# Shaping a minibinder against Clostridium flavodoxin

The target was flavodoxin from Clostridium, or possibly one domain of it: MKTVIIYSTKHEFTKDCSIKLSQKLNGDVELFNLKENNDVKLDQYDNVIIGSPIYMGQILKEIQKFCMENLDKLKDKNIGLFLCGMSEEKKMQEFFNAFPEALLNKSIVKECFGGAFIFKKMNFFEKFIVKRITKSSDDMMKNEEENIDKFAQKFNLIEK

The starting design was an 80-residue minibinder: HVSEQDITDAVRTAVDIAQQLGLDLDVGETAQRIVNDGSNRELLEKVARSVKLEADGEPFDEDELEALVDQLIDIIEALA

Structure prediction before any mutation:
Amino acid sequence: MKTVIIYSTKHEFTKDCSIKLSQKLNGDVELFNLKENNDVKLDQYDNVIIGSPIYMGQILKEIQKFCMENLDKLKDKNIGLFLCGMSEEKKMQEFFNAFPEALLNKSIVKECFGGAFIFKKMNFFEKFIVKRITKSSDDMMKNEEENIDKFAQKFNLIEK
Amino acid sequence: HVSEQDITDAVRTAVDIAQQLGLDLDVGETAQRIVNDGSNRELLEKVARSVKLEADGEPFDEDELEALVDQLIDIIEALA
């Protein structure tokens, strides 16, 4: 079986999670960053994993557009969904608010992989907010490595 | 000159980051309360103006923006 991980990222954390996930999946796995190229050919893949950071309850626009434009093809695939964010609260509510219902119903696994605030990648407004709340200029990262492992285990069970 | 959407976007960004960093907030509800409170209007207009200048690559006063953010986060924390 052939797998694609389709992701987008604002500050690289989702890219890092996508790479970690790909290393834990069985079979042939390809990564596709929608910020770099929006021409993915889904027909060659049996498994499609879609990942995005979440901001203000929404996934990135290019991921939204991809899901809506390809919904008919995605219904024939094995689907996994992941979100990246710092908050652990209301994880399932964030999925229901972020993804089309048809895609949620098709998905076999939904997990949150954590998030990061990397100061070098933020604008001054964002930096001042994070510094004020945390009282630190240090980068912050919340890795949910167990959730990446759990996601991969569920997907690997369907591999033949 | 800043629009209502510029103000709303700046406030929602700040509330979202605060929520992600552990404040117990509903982003939409909190942002709406802050934007709709007329006593905040001058602060929010100044924040949105600095944010817009930065986004456009125009010069802006970094020390002023930091002080404005301190005031905005005080308001957000009071609502948590």

The site on the target centred on a greasy helical stretch carrying Phe124, Phe125, Phe128, Ile129 and Ile133, with the positively charged Arg132 alongside. Next to it lay the strand residues Phe117 and Met140, and loops bearing Tyr55, Met56, Gly57 and Ser87. The binder's first helix ran from those loops to the greasy stretch, while its third and fourth helices gathered around the three neighbouring phenylalanines.

All structures and binding effects here were computed, not measured, and the predictions may be mistaken. A script chose the replacements, and each variant was built on and compared with the running best, initially the starting design.

## The rim and the centre of the interface

The first variant carried Arg12Glu, in the binder's first helix, and computed binding stayed about level. Arg12 had only grazed the target's Met56, whereas the glutamate settled against it. Elsewhere, the binder's Glu54 lost its hydrogen bond to the backbone of target Phe125. In this pose, position 12 seemed peripheral enough to tolerate a reversal of charge. The starting design remained the running best.

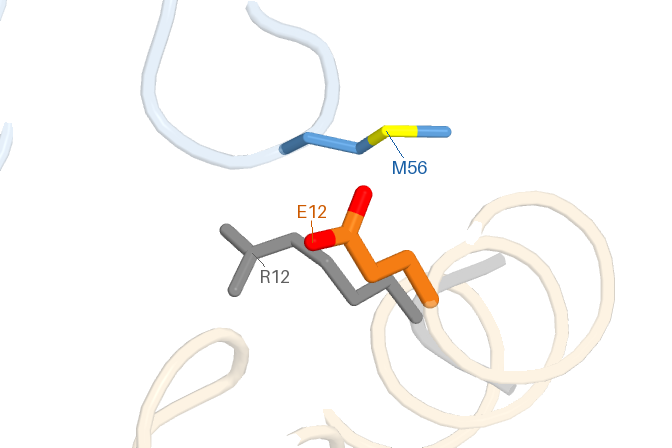
Arg12Glu beside target Met56, with the old side chain in gray, the new one in orange and the target's residues in blue. Dashes in these pictures mark polar contacts in a single prediction; the text goes by what most predictions agree on, which may be fewer bonds.

Leu21Ala in the first helix was combined with Glu77Trp in the fourth, and the pair was predicted to bind far more weakly. No reliable bound arrangement emerged. Leu21 had nestled among target Phe117, Val130, Ile133, Thr134 and Met140, a space that alanine would leave largely empty. Glu77 had formed a salt bridge with target Arg132, which tryptophan cannot do. Either loss was a plausible cause, and this variant could not separate them.

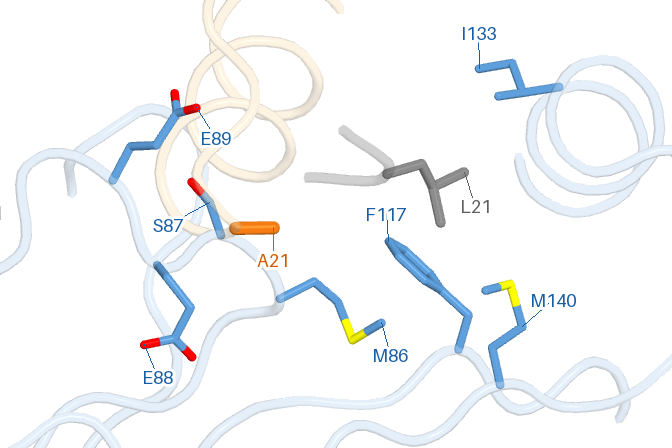
Leu21Ala, with the variant overlaid on the earlier pose, near target residues including Phe117, Ile133 and Met140.

With Phe60Gln, in the loop before the binder's fourth helix, computed binding hardly moved. The phenylalanine had rested against target Phe124, and the glutamine only brushed it. That aromatic pairing was apparently dispensable, perhaps because the binder's Glu54 and Glu62 also covered Phe124. The replacement was not kept.

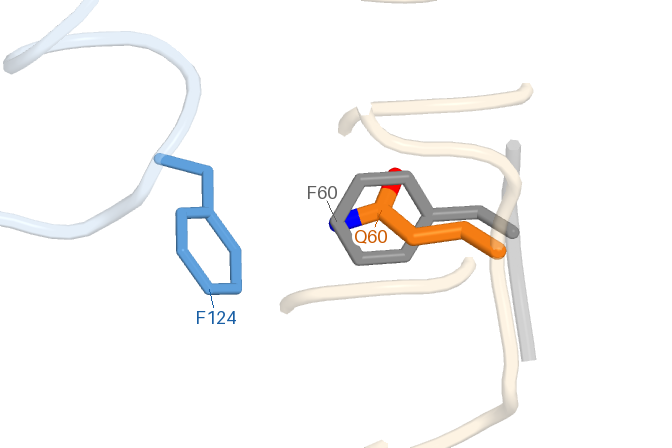
Phe60Gln next to target Phe124.

## The first helix and the target's Phe117 and Tyr55

Ile17Arg and Leu65Tyr were made together, and computed binding went down. Ile17 had touched target Phe117, Glu126 and Ile129. The arginine kept Ile129 and made a salt bridge with Glu126, but let go of Phe117. On the fourth helix, Tyr65 added target Phe124 to the leucine's contacts with Phe125 and Phe128.

Meanwhile, the binder's Ala10 and Ala14 came away from the target helix, and its Gln19 lost a hydrogen bond to target Ser87. The larger side chains may have pried open a close fit, though neither could be blamed individually.

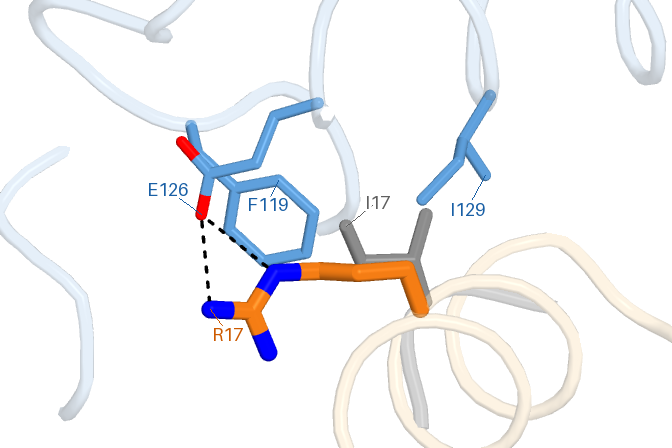
Ile17Arg near target Phe119, Glu126 and Ile129, with the old binder overlaid on the new pose.

The Asp16Phe variant was predicted to bind about as tightly as the running best. Asp16 had lain against target Met56 and hydrogen-bonded to its backbone. The phenylalanine gave up that bond and spread over Ile54, Tyr55 and Met56. The binder's Gln20 gained a hydrogen bond to target Glu94, while Gln19 lost its bond to Ser87. It looked like an even exchange of polar contact for greasy surface, and Asp16 stayed.

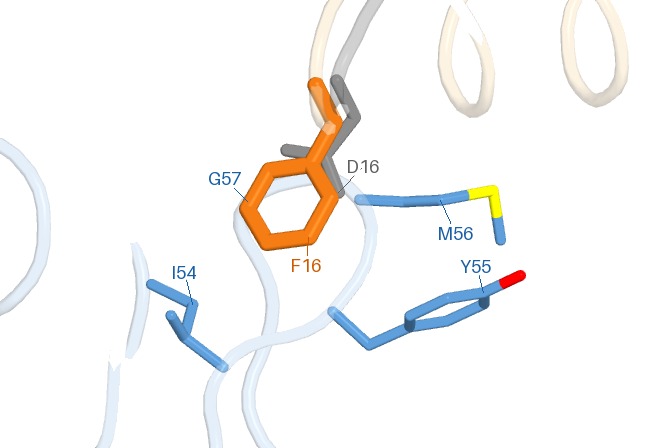
Asp16Phe beside target Ile54, Tyr55, Met56 and Gly57.

One helical turn along, Gln20Phe lowered computed binding. The glutamine had sat against target Met86 and Phe117. The ring kept Phe117 but reached toward Pro53, Tyr55 and Cys84. In that pose, the binder's Asp16 lost its hold on target Met56, and Gln19 no longer bonded to Ser87. Accommodating the ring probably shifted the helix at its neighbours' expense.

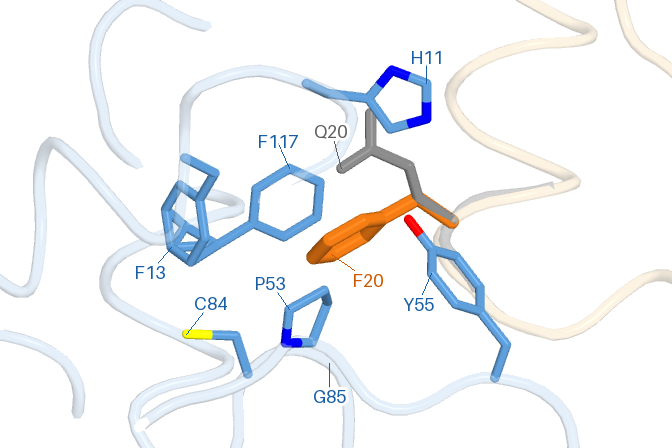
Gln20Phe among target residues including Pro53, Tyr55, Cys84 and Phe117, with the old binder overlaid on the new pose.

## The fourth helix and the target's Arg132

Glu77Trp was then tried alone, and computed binding fell sharply. The binder again had no dependable placement on the target. Glu77 had joined the binder's Asp70 and Asp74 in an acidic cluster around target Arg132, so the lost charge, the added bulk or both may have been responsible. Because this replacement was so damaging by itself, the earlier double variant revealed little about Leu21Ala.

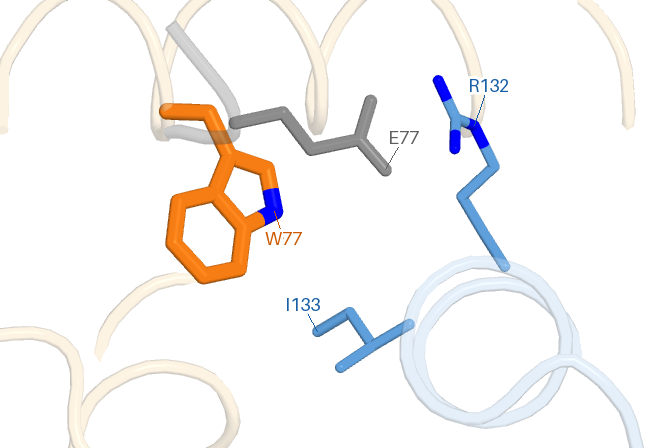
Glu77Trp near target Arg132 and Ile133.

Val69Arg, on the same helix, raised computed binding. The valine had touched target Phe125, Phe128 and Ile129. The arginine gave up Phe125, lay along Phe128, Ile129 and Arg132, and hydrogen-bonded to the backbone of Phe128. Arginine can serve both roles, since its stem is greasy and its tip donates hydrogen bonds.

Contacts also appeared across the interface: the binder's Asp9 met target Met56, its Val27 met Gly57, and its Asp16 bonded to the Gly57 backbone. Some of the gain may therefore have come from a reseating of the whole binder. This variant became the running best.

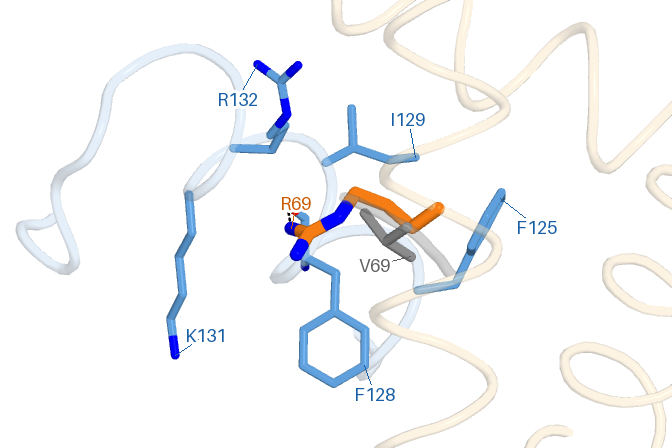
Val69Arg beside target Phe125, Phe128, Ile129, Lys131 and Arg132.

## Around the target's Met56 and Phe125

Arg12Gln came next and was predicted to bind much more weakly. In the new running best, Arg12 both leaned on target Met56 and hydrogen-bonded to its backbone. Glutamine kept only the nonpolar contact, and the newly acquired contacts of the binder's Asp9, Asp16 and Val27 disappeared.

Glutamate had been tolerated at this position earlier, when Arg12 was scarcely engaged. The arginine seems to have mattered only once the binder sat snugly against this loop, a reminder that a position's tolerance can depend on the rest of the design.

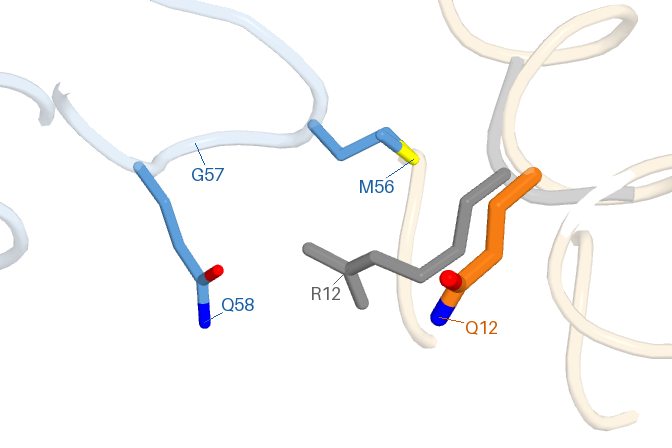
Arg12Gln next to target Met56, Gly57 and Gln58.

On the binder's third helix, Val51Phe sent computed binding steeply down. Both side chains touched target Phe125, so the larger one found no new partner. The binder's Asp9 lost target Met56, and the hydrogen bonds from Asp16 to Gly57 and from Gln19 to Ser87 broke. A ring probably crowded the space around Phe125 and tilted the first helix away from the loops.

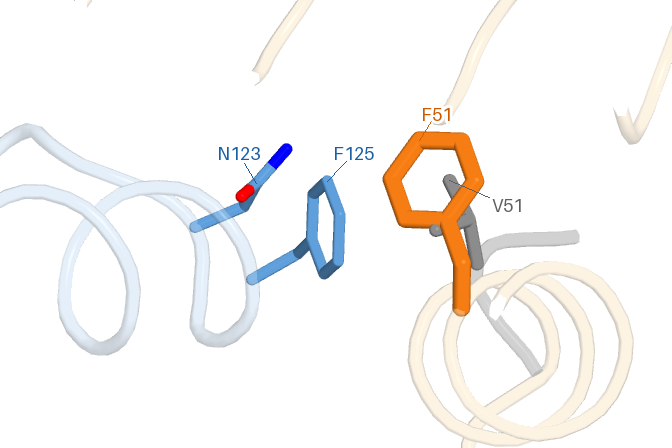
Val51Phe near target Asn123 and Phe125.

Computed binding also dropped heavily with Glu54Leu, and no trustworthy complex was found. The binder's Glu54 had lain against target Asn123 and Phe124 and hydrogen-bonded to the backbone of Phe124. Backbone NH groups at the start of a helix lack partners within that helix, and a carboxylate suits them well. Leucine cannot supply this cap, which likely explains why a greasy side chain did poorly even beside so many aromatic rings.

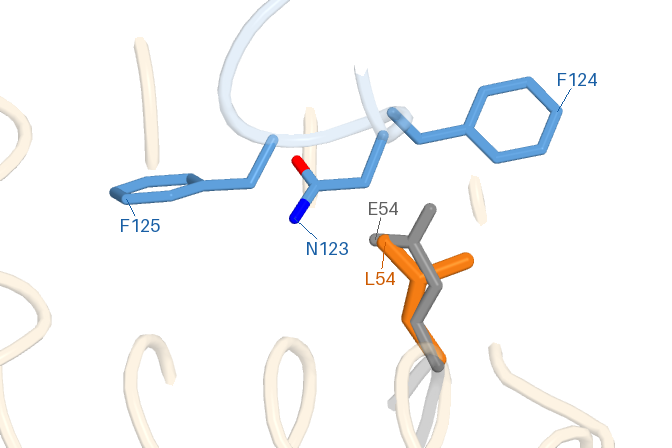
Glu54Leu, with the variant overlaid on the earlier pose, beside target Asn123, Phe124 and Phe125.

Back on the first helix, the Thr13Ile variant was predicted to bind more tightly. Threonine had touched only target Phe125, while isoleucine also reached Tyr55 and Met56. It kept the branched shape but traded a hydroxyl for more hydrocarbon, apparently a good match for the gap between the target's loop and helix.

Nearby, the binder's Asp16 gained contact with target Tyr55, Gln19 met Lys91, and Gln20 hydrogen-bonded to the backbone of Ile54. Ile13 joined Arg69 in the running best.

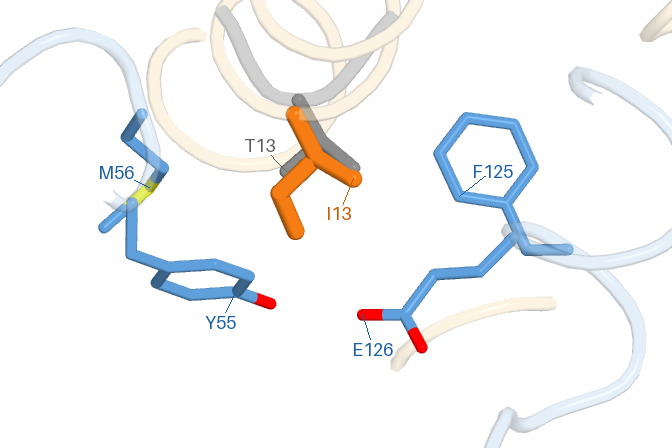
Thr13Ile among target Tyr55, Met56, Phe125 and Glu126.

## The fourth helix and the target's Phe124 and Phe128

A double variant paired Glu62Leu with Arg69Val, restoring the original valine, and computed binding went up. Glu62 had touched target Phe124, and the leucine spanned both Phe124 and Phe128. Val69 gave up the arginine's backbone hydrogen bond and its contact with target Arg132, but regained Phe125. The binder's Leu65 also picked up Phe124.

Positions 62, 65 and 69 now formed a continuous nonpolar stripe facing the target's rings, a plausible reason for the gain. Neither replacement was tested alone in this background, so the credit belonged to the pair. Both were carried forward, along with Ile13.

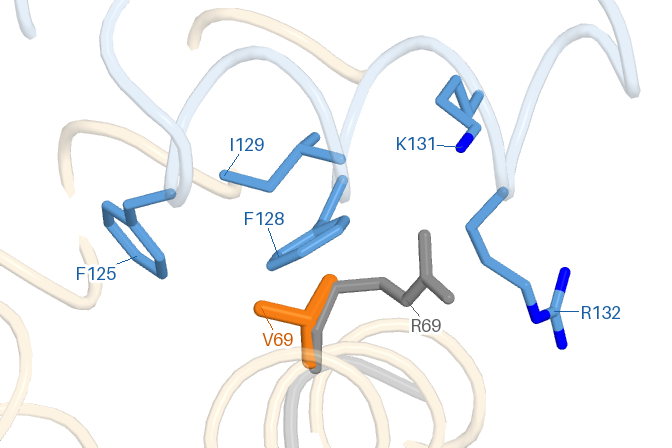
Arg69Val beside target Phe125, Phe128, Ile129, Lys131 and Arg132.

## The inner face of the first helix

Ala14Phe produced a large fall in computed binding. The alanine had sat against target Ile129, and the phenylalanine touched Phe125 as well. The binder's Ser50 also met Phe125, but Ala10 and Ile13 lost it, and Asp16 lost its bond to target Gly57. The ring seemed to take over space that the existing fit depended on.

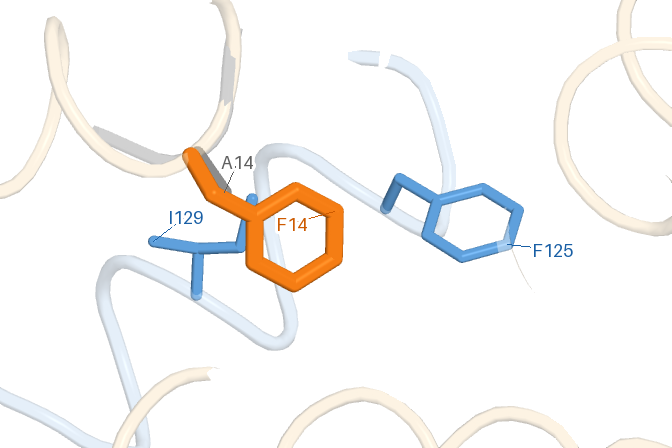
Ala14Phe next to target Phe125 and Ile129.

Ala14Leu, a smaller enlargement at the same position, was likewise predicted to bind far more weakly. This time the modelling could not settle on a bound pose. Together, the two variants suggested that the space facing target Ile129 had room for little more than a methyl group.

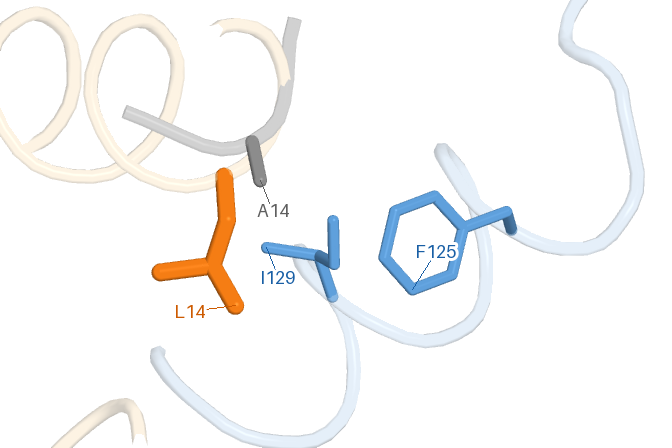
Ala14Leu next to target Phe125 and Ile129.

With Ala18Glu, computed binding went down substantially. Ala18 had only skimmed target Ile133. The glutamate pressed against it, and the binder's Ile17 gained target Val130, but Arg12 lost its nonpolar contact with Met56, and Ile13 and Asp16 left Tyr55. A longer, charged side chain against a greasy surface probably forced the helix to shift.

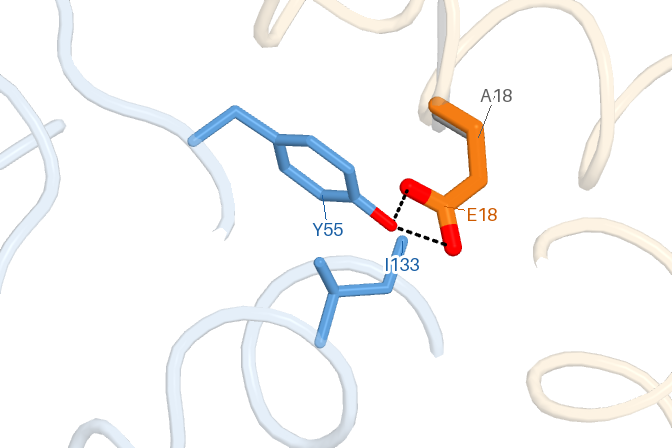
Ala18Glu with target Tyr55 and Ile133, and the old binder overlaid on the new pose.

The replacement Asp16Ile was predicted to weaken binding greatly. Asp16 had by now been lying against target Tyr55 and Met56 and bonding to the backbones of Met56 and Gly57. Isoleucine made no lasting contact with the target, and the binder's Asp9 and Arg12 also lost Met56. New contacts elsewhere, including binder Gln19 with Met56 and binder Gly22 with Lys90, pointed to a displaced pose.

Phenylalanine had been tolerated here in the starting design, so a nonpolar side chain was not always harmful. Its ring may have offered compensating surface that isoleucine could not, or the aspartate may have become more important as its contacts grew.

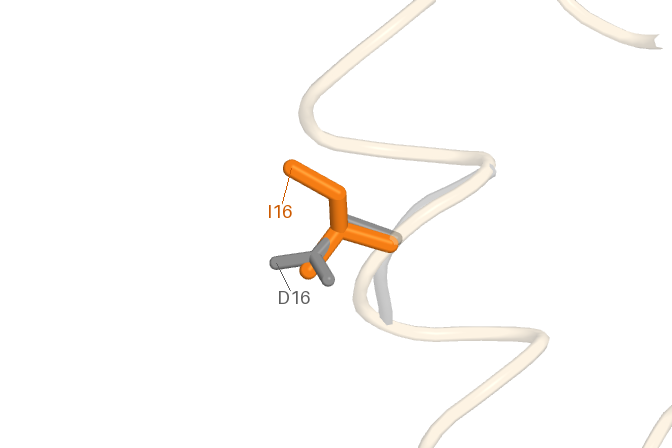
Asp16Ile, with the old binder overlaid on the new pose and no target residue near enough to be drawn.

## The resulting design

The best design overall differed from the start only by Thr13Ile and Glu62Leu, since position 69 had returned to valine. It was predicted to bind far more tightly than the starting design, with a confidently modelled interface.

Its sequence was: HVSEQDITDAVRIAVDIAQQLGLDLDVGETAQRIVNDGSNRELLEKVARSVKLEADGEPFDLDELEALVDQLIDIIEALA

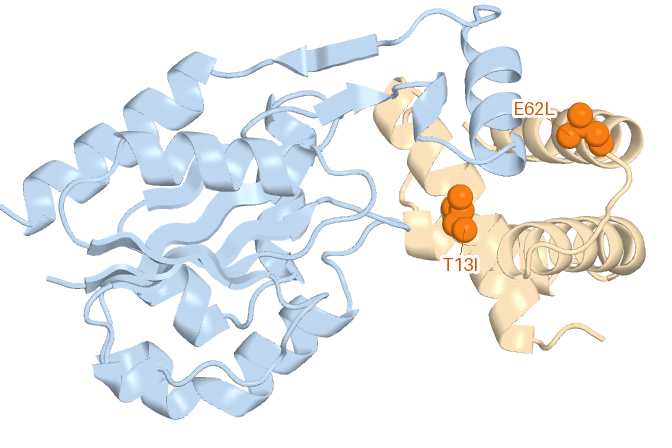
The whole final complex, with the target in pale blue, the binder in pale orange and the side chains that differ from the start as orange spheres.

## What this target wants from a binder

The predictions favored a close-fitting, mostly aliphatic surface over the target's greasy helix. On the binder, Ile13 linked target Phe125 to Tyr55 and Met56, while Leu62, Leu65 and Val69 covered the phenylalanines. Arginine also served at position 69 in an earlier background. Ile17 and Leu21 lay against the patch around target Phe117, although neither was tested alone.

Around that core, the predictions favored polar side chains with specific partners. Binder Glu54 capped the target helix, and Glu77 joined Asp70 and Asp74 at target Arg132. Arg12 and Asp16 held the backbone of the Met56 loop, and became costly to replace in the later designs.

The predictions argued against bulk at binder positions 14 and 51, a ring at 20, glutamate at 18, and greasy replacements for Glu54 or Glu77. A larger side chain often gained a local contact while its neighbours lost theirs. The favored changes filled available space and left the first helix seated against the target's loops.